# Designing a minibinder for a bacterial FMN-binding protein

The target, an FMN-binding protein from a Gammaproteobacteria bacterium: MKRLFSNCVLWLALVSSACADTYQSPEDFLRETFAGTVPKPAVLWLTGAVREQTKAILGHEPSQLRVRYWQQGQRSAWILDEIGKEKPITTGIVIDANRIERIRVLAFRESRGWEVRHSFFTDQFKQRGLTEDQKLDGPIDGISGATLSVRALTNLARLALYFHRQIPATTHVTP

The starting binder, 80 residues long: SIKEALKIVDEVLDRYADTNPDVDQVLKEILEEADEKYPDDDYYIDIEKIDDNTYSISLYDKFNNLKESGTFEVTKLLQQ

This is the structural model for those sequences.
């Protein structure tokens, strides 16, 4: 019962402010990105220097040993989770030639901070790259009242740009 | 299926039972065996740490939709 109870008649309420909202499925995100034919996923192992840099970008240990990605040409797609305040935000990110093509919130699971899904915020990431010290190469204006969600998305954007640099060049598929 | 993935887990854990192995290396081996058994574009398996001894294992389709999940413990790796 995730949604919906608008209910005038019910003074009750449960609040379902804790529902997860899915704004776009992973399948739809990938099909949109790759024009219908989604490439075979590949794996980036989070070991060694990649693991340490992931930890530095996120500010905590990653819980997974590897991440999946989808690569075609100069583009890679990433579907990554990061906790905003208490629950994960699922974000789809497309990198093209080391710059962000698109970032989009796919699912949001908290009652506050959902404003980060709007294009006013997400469009700021378009064409951003990563500096040598793993920061975005330009500022992102935050959203009052959504600081933790802004941080989560900003860190995921940095992470996807970093990950894109770690995967093989596109002329050959390398394990 | 998650049943087949958990069978791989059990087989690999049994291989290293009581040897006090590097747990991350054992988990990597499980994932590599799972990759070999799931053809391109059908399903793939991932593992996530829940706590010191407990992990989730999840089955995803090629579009990253979660299809099934389970949990397992790695306590049998430790001889006491």
């Amino acid at each position: 019962m995730k949604r919906l109870f608008s209910n005038c008649v019910l003074w009750l309420a449960l609040v379902s402010s804790a529902c997860a909202d899915t704004y776009q499925s992973p399948e739809d995100f990938l099909r949109e990105t790759f024009a219908g034919t989604v490439p075979k996923p590949a794996v980036l192992w989070l070991t060694g220097a990649v693991r340490e840099q992931t930890k530095a970008i996120l500010g905590h240990e990653p819980s997974q040993l590897r991440v999946r990605y989808w690569q075609q040409g100069q583009r890679s797609a990433w579907i990554l989770d990061e906790i905003g305040k208490e629950k994960p935000i699922t974000t789809g990110i497309v990198i093209d030639a080391n710059r962000i093509e698109r970032i989009r919130v796919l699912a949001f699971r908290e009652s506050r901070g959902w404003e980060v899904r709007h294009s006013f915020f997400t469009d700021q990431f378009k064409q951003r790259g990563l500096t040598e010290d793993q920061k975005l190469d330009g500022p992102i204006d935050g959203i009052s009242g959504a600081t933790l969600s802004v941080r989560a998305l900003t860190n995921l954007a940095r992470l996807a740009l970093y990950f894109h640099r770690q995967i093989p060049a596109t002329t050959h598929v390398t394990p | 299926s998650i049943k087949e993935a958990l069978k791989i887990v059990d087989e690999v854990l049994d291989r290293y039972a009581d040897t006090n192995p590097d747990v991350d290396q054992v988990l990597k081996e499980i994932l590599e065996e799972a990759d070999e058994k799931y053809p391109d574009d059908d399903y793939y398996i991932d593992i996530e740490k829940i706590d010191d001894n407990t992990y989730s294992i999840s089955l995803y389709d090629k579009f990253n939709n979660l299809k099934e999940s389970g949990t397992f413990e790695v306590t049998k790796l430790l001889q006491q």

The site includes the target's strand residues W45, R66, R68 and W70, a loop at S63 to L65, and a helix bearing P26, E27 and L30. Every structure and binding outcome here is a computed prediction, not a measurement.

Each variant mutates the binder and is compared with the current lead, initially the starting design.

## 1. I45K and K62Y

What happens with I45K in the first strand and K62Y in a loop? Predicted binding is reduced. Binder K45 keeps its backbone hydrogen bond to target R66, but Y62 gives up the one to W70 and lies against K40 and P41. The binder shifts, and its E48 loses target S63.

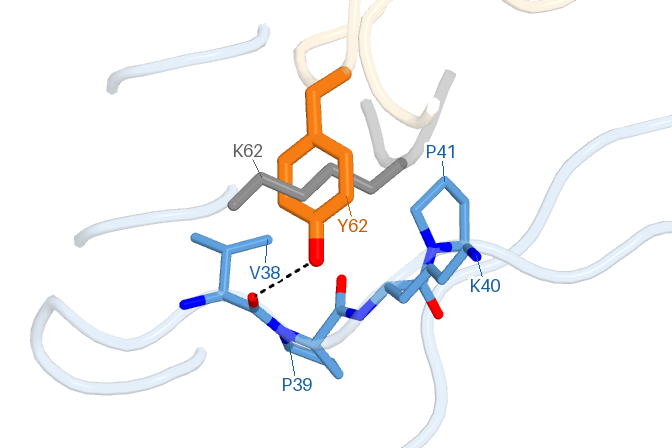
K62Y near target V38, P39, K40 and P41, with the old side chain gray, the new one orange and the target's residues blue. The close-ups each come from a single predicted structure, whose polar contacts are dashed; the discussion ignores those that don't recur across predictions.

## 2. L31A and N65S

How does the lead respond to L31A in the second helix and N65S in the loop? Predicted affinity decreases. Binder L31 nestles against target W45, L65 and R66, a patch that alanine hardly reaches, probably costing hydrophobic burial. Position 65 also loses its faint contact with target P26 and E27.

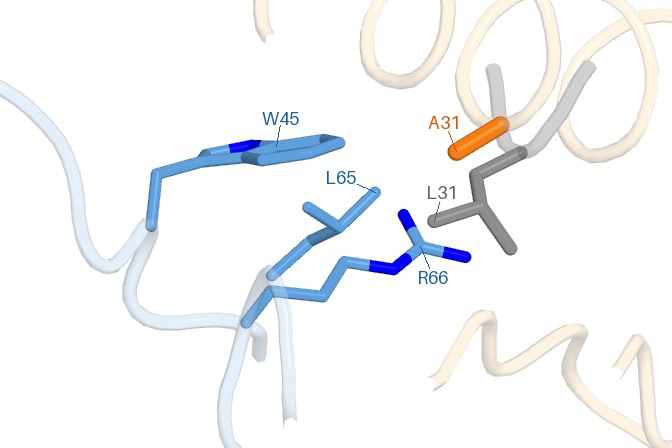
L31A beside target W45, L65 and R66.

## 3. D46L and N64L

Do the leucines of D46L and N64L help? The variant is a far poorer predicted binder, with no reliable placement on the target. Binder D46 had bonded to target Q64 and R66, and N64 to R68. Leucine's side chain can make none of these polar links.

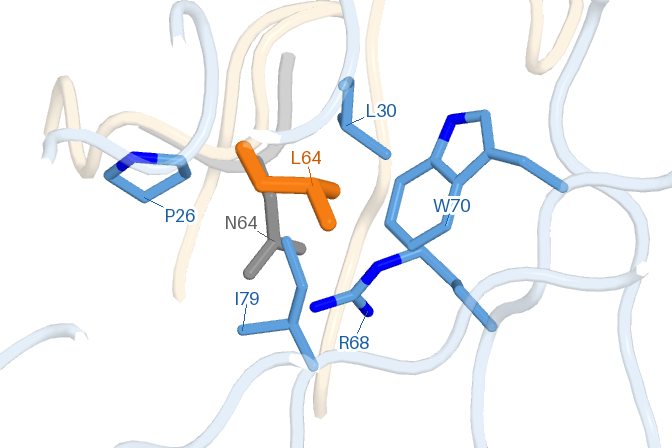
N64L laid onto the earlier pose, among target P26, L30, R68, W70 and I79.

## 4. D35E and F63N

What about helix mutation D35E with loop mutation F63N? Predicted binding is essentially unchanged, and the lead stays. Binder E35 preserves the salt bridge to target R66. In a shifted pose, N63 trades phenylalanine's contacts with target R31 and V38 for hydrogen bonds to E27, which may compensate.

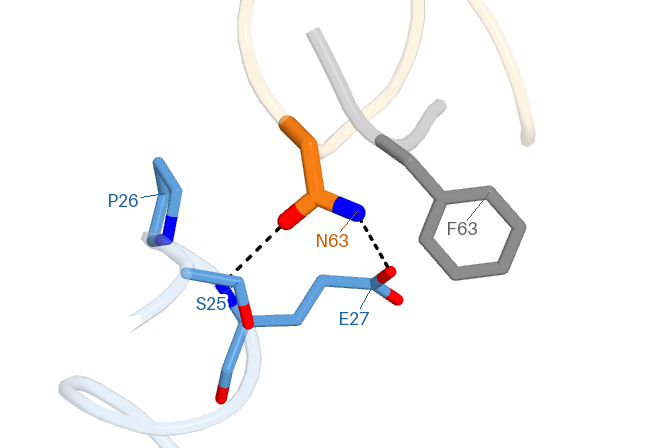
F63N by target S25, P26 and E27, with the old binder laid onto the new pose.

## 5. D41L and D46L

Does D46L fare differently alongside loop mutation D41L? This pair is predicted to diminish binding too, though less severely. Binder D41 only grazed target K40, so the likelier cost is at 46, where leucine forfeits the Q64 hydrogen bond and R66 salt bridge. New contacts near the target's N-terminus do not make up the loss.

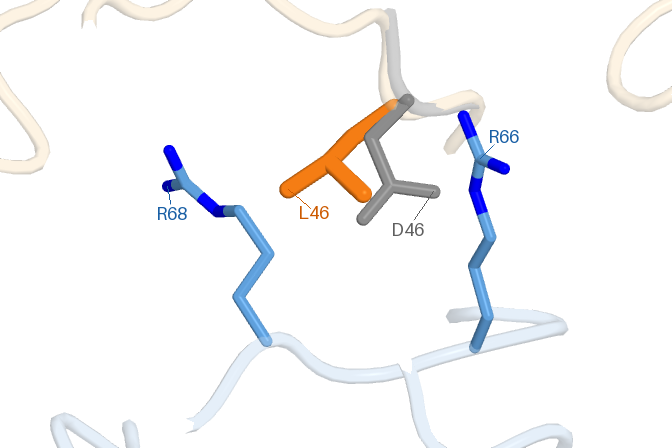
D46L near target R66 and R68, with the old binder laid onto the new pose.

## 6. Y60E and N65Q

What follows from Y60E in the second strand together with N65Q? Predicted affinity increases, and this becomes the current lead. Where tyrosine simply rested against target R68, E60 adds a salt bridge. The longer Q65 settles against target P26 as the pose shifts. Either mutation could contribute.

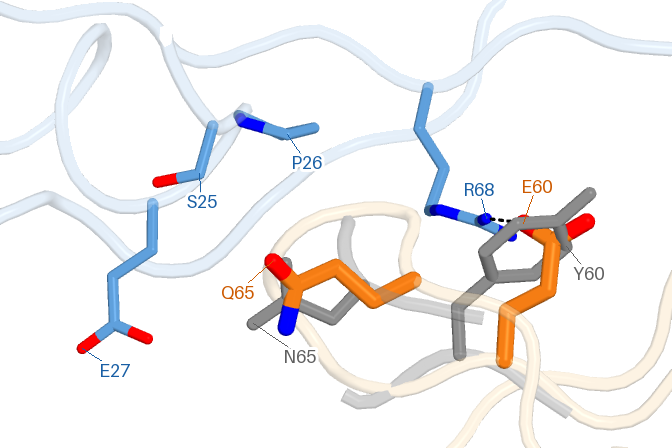
Y60E and N65Q with target S25, P26, E27 and R68.

## 7. L31E and D61Y

How do L31E and loop mutation D61Y perform? By the model, the variant is much less likely to bind, and its position is uncertain. Binder D61 had no stable contact to lose. A charge at 31, facing target W45 and L65, is a plausible culprit, even with R66 nearby.

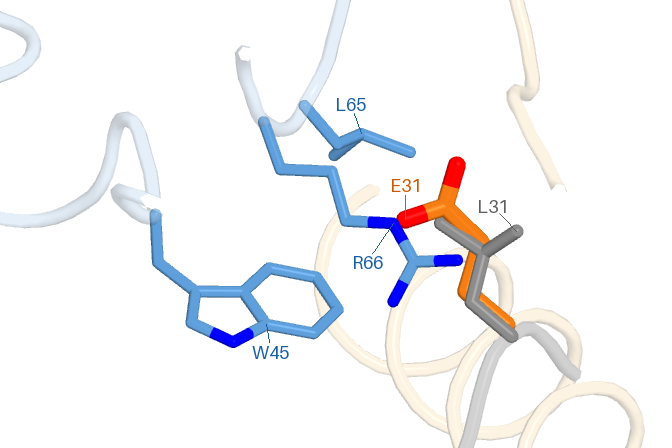
L31E laid onto the earlier pose, facing target W45, L65 and R66.

## 8. L31F and Y44E

What if L31F is paired with Y44E in the first strand? Predicted affinity falls sharply, leaving no trustworthy pose. Phenylalanine may be too bulky for leucine's place, while glutamate removes the ring that lay against target P41 and R68. The two effects cannot be separated.

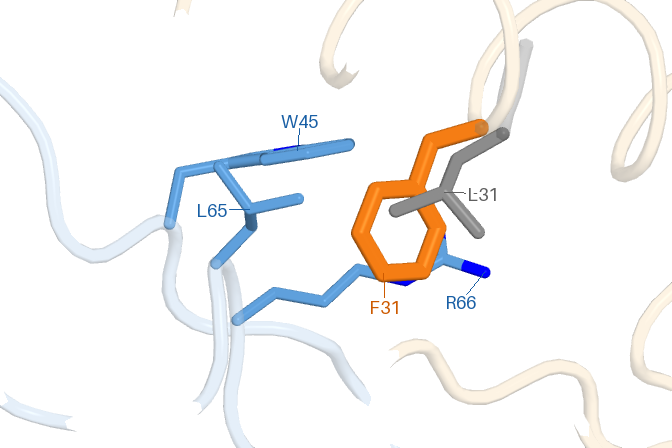
L31F laid onto the earlier pose, against target W45, L65 and R66.

## 9. K28R and F63L

Are K28R in the helix and F63L tolerated? The result is a poorer predicted binder. Binder R28 still touches target W45, but L63 loses phenylalanine's hold on E27, L30 and V38. The pose shifts, also breaking binder D46's salt bridge with target R66.

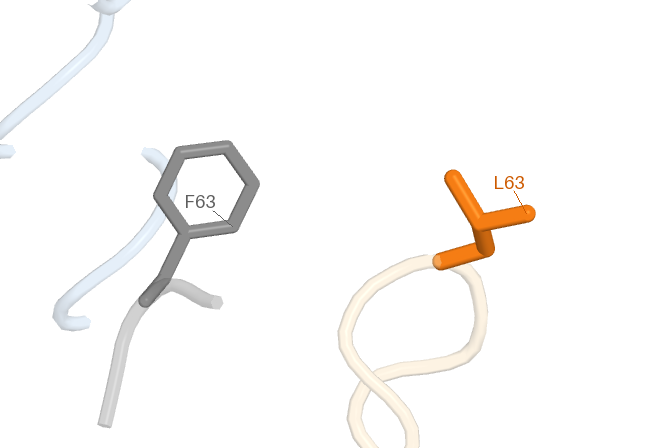
F63L, with the old binder laid onto the new pose and no target residue close enough to draw.

## 10. D24N and K62E

What comes of helix mutation D24N plus K62E? Predicted binding is improved, and both are carried forward. Binder N24 stays against target L65 but loses a salt bridge to R51. E62 keeps lysine's contacts with target P41 and W70. These contacts do not explain the gain, though a negative charge at 62 may suit the nearby target K40 and R68.

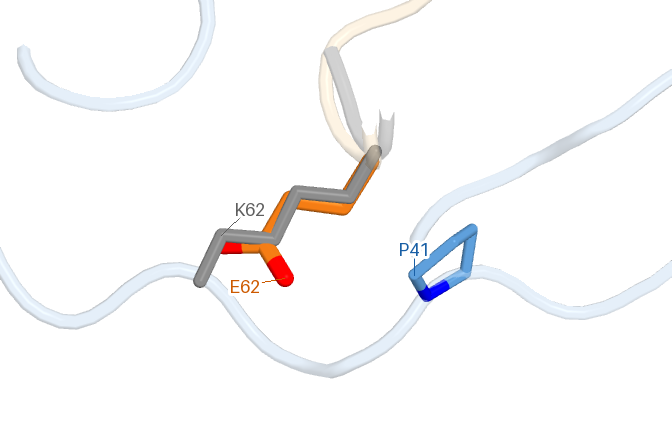
K62E next to target P41.

## 11. E32D and I45V

Does shortening two side chains, through E32D and I45V, matter? Predicted affinity is about the same, so neither is kept. Binder D32 largely withdraws from target W45, while V45 retains the backbone bond to R66. Binder Q65 gains a hydrogen bond to target E27's backbone.

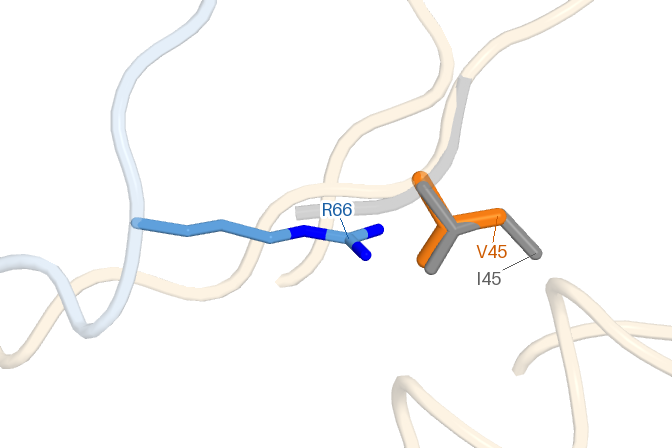
I45V alongside target R66.

## 12. K28F and I45W

And the aromatic rings of K28F and I45W? They are predicted to diminish binding. Binder F28 adds target L65 to its contacts with W45 and T47, but N24 loses L65. The binder's own W45 keeps the backbone bond to target R66. The contacts give no clear cause, although crowding is possible.

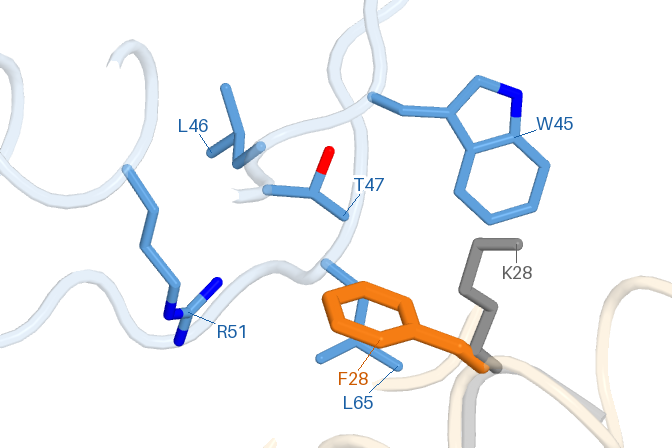
K28F among target W45, L46, T47, R51 and L65.

## 13. I45V and N64S

What does I45V do in the company of N64S? The pair is predicted to boost binding and becomes the current lead. Binder V45 keeps its backbone bond, and Q65 again bonds to target E27. S64 stays against target W70, although both it and D46 lose bonds to R68. The neutral variant 11 also carried I45V, which tentatively points to serine, but the contacts do not show why.

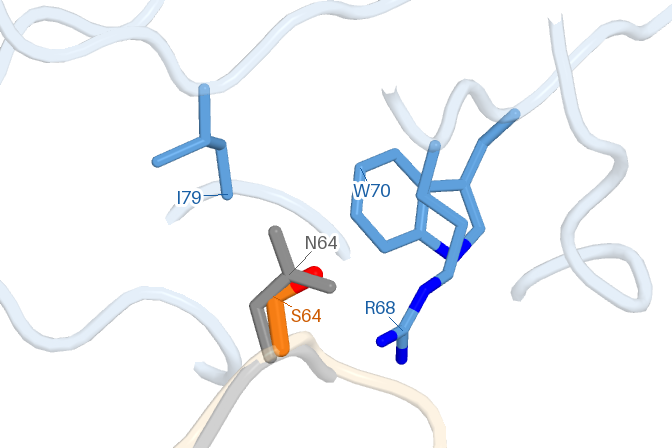
N64S near target R68, W70 and I79.

## 14. D61N and F63Y

How does the loop take D61N and F63Y? Predicted binding is reduced. Binder D61's backbone bond to target R68 disappears, as do position 63's contacts with E27, L30 and V38. In the shifted pose, binder E62 and S64 also leave target W70, suggesting that the loop disengages as a unit.

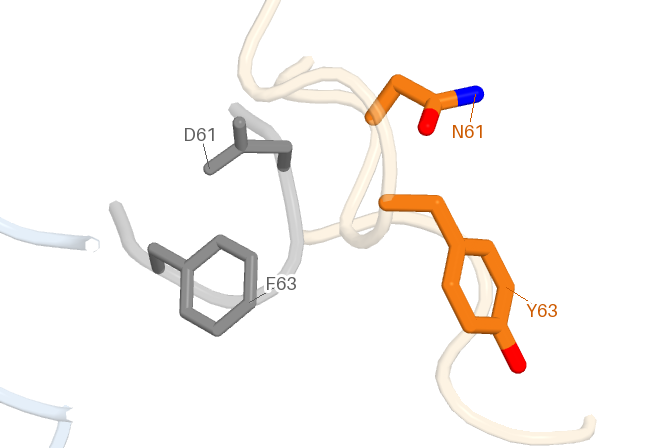
D61N and F63Y, with the old binder laid onto the new pose and no target residue close enough to draw.

## 15. L27Q and E62P

What is the effect of helix mutation L27Q with E62P? Predicted affinity decreases greatly, and the binder adopts a different pose. Its Q27 still meets target L65, but P62 loses the backbone bond to W70 and merely brushes D81 and R109. Proline lacks an amide hydrogen and restricts the backbone, so it may distort the loop.

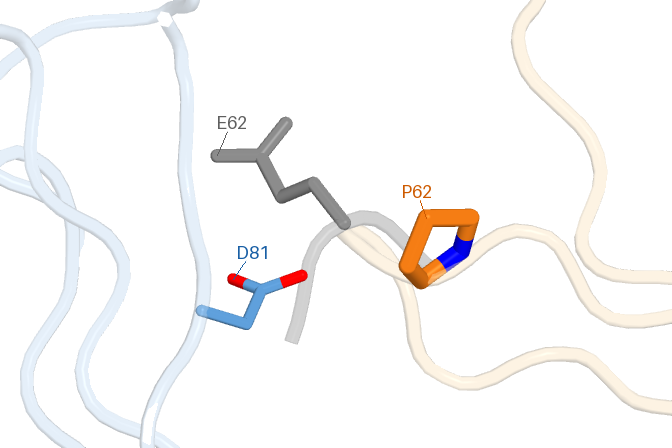
E62P near target D81, with the old binder laid onto the new pose.

## 16. Q25E and F63Y

What happens when F63Y accompanies helix mutation Q25E? Predicted binding holds level, and the lead stands. Binder position 25 has no lasting contact either way. Y63 keeps target E27, L30 and V38, adds P26 and hydrogen-bonds to R31. Since tyrosine can fit, D61N is the likelier cause of variant 14's decline.

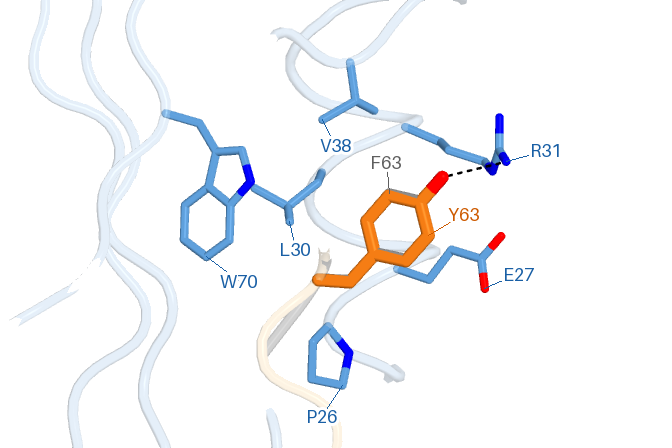
F63Y among target P26, E27, L30, R31, V38 and W70.

## What this target wants from a binder

The best design is variant 13, carrying D24N, I45V, Y60E, K62E, N64S and N65Q. It is a far better predicted binder than the start, with a confidently modelled interface.

Its sequence: SIKEALKIVDEVLDRYADTNPDVNQVLKEILEEADEKYPDDDYYVDIEKIDDNTYSISLEDEFSQLKESGTFEVTKLLQQ

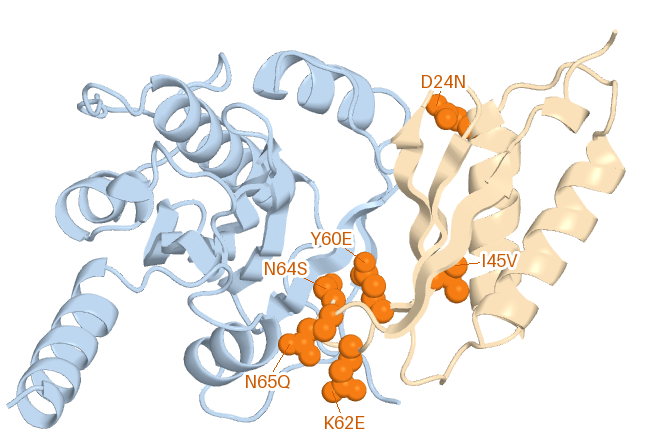
The final complex, with the target pale blue, the binder pale orange and side chains that differ from the start as orange spheres.

Although mutations were always tested in pairs, the predictions favor three features. The first is a binder helix with leucines at 27 and 31 against the target's hydrophobic W45/L65 patch, and an acid at 35 for target R66.

The second is a binder strand whose backbone bonds to target R66 and S63. It does best with a branched aliphatic residue at 45, tyrosine at 44, and aspartate at 46 to reach target Q64.

The third is an acidic stretch at binder 60 to 62, against target R68 and W70. After it, the predictions favor a ring at 63 (asparagine also appears tolerated), a small serine at 64, and glutamine at 65 for target P26 and E27.

The predictions disfavor variants that shrink, enlarge or charge binder L31, put leucine at 46, 63 or 64, place lysine or tryptophan at 45, or introduce tyrosine or proline at 62.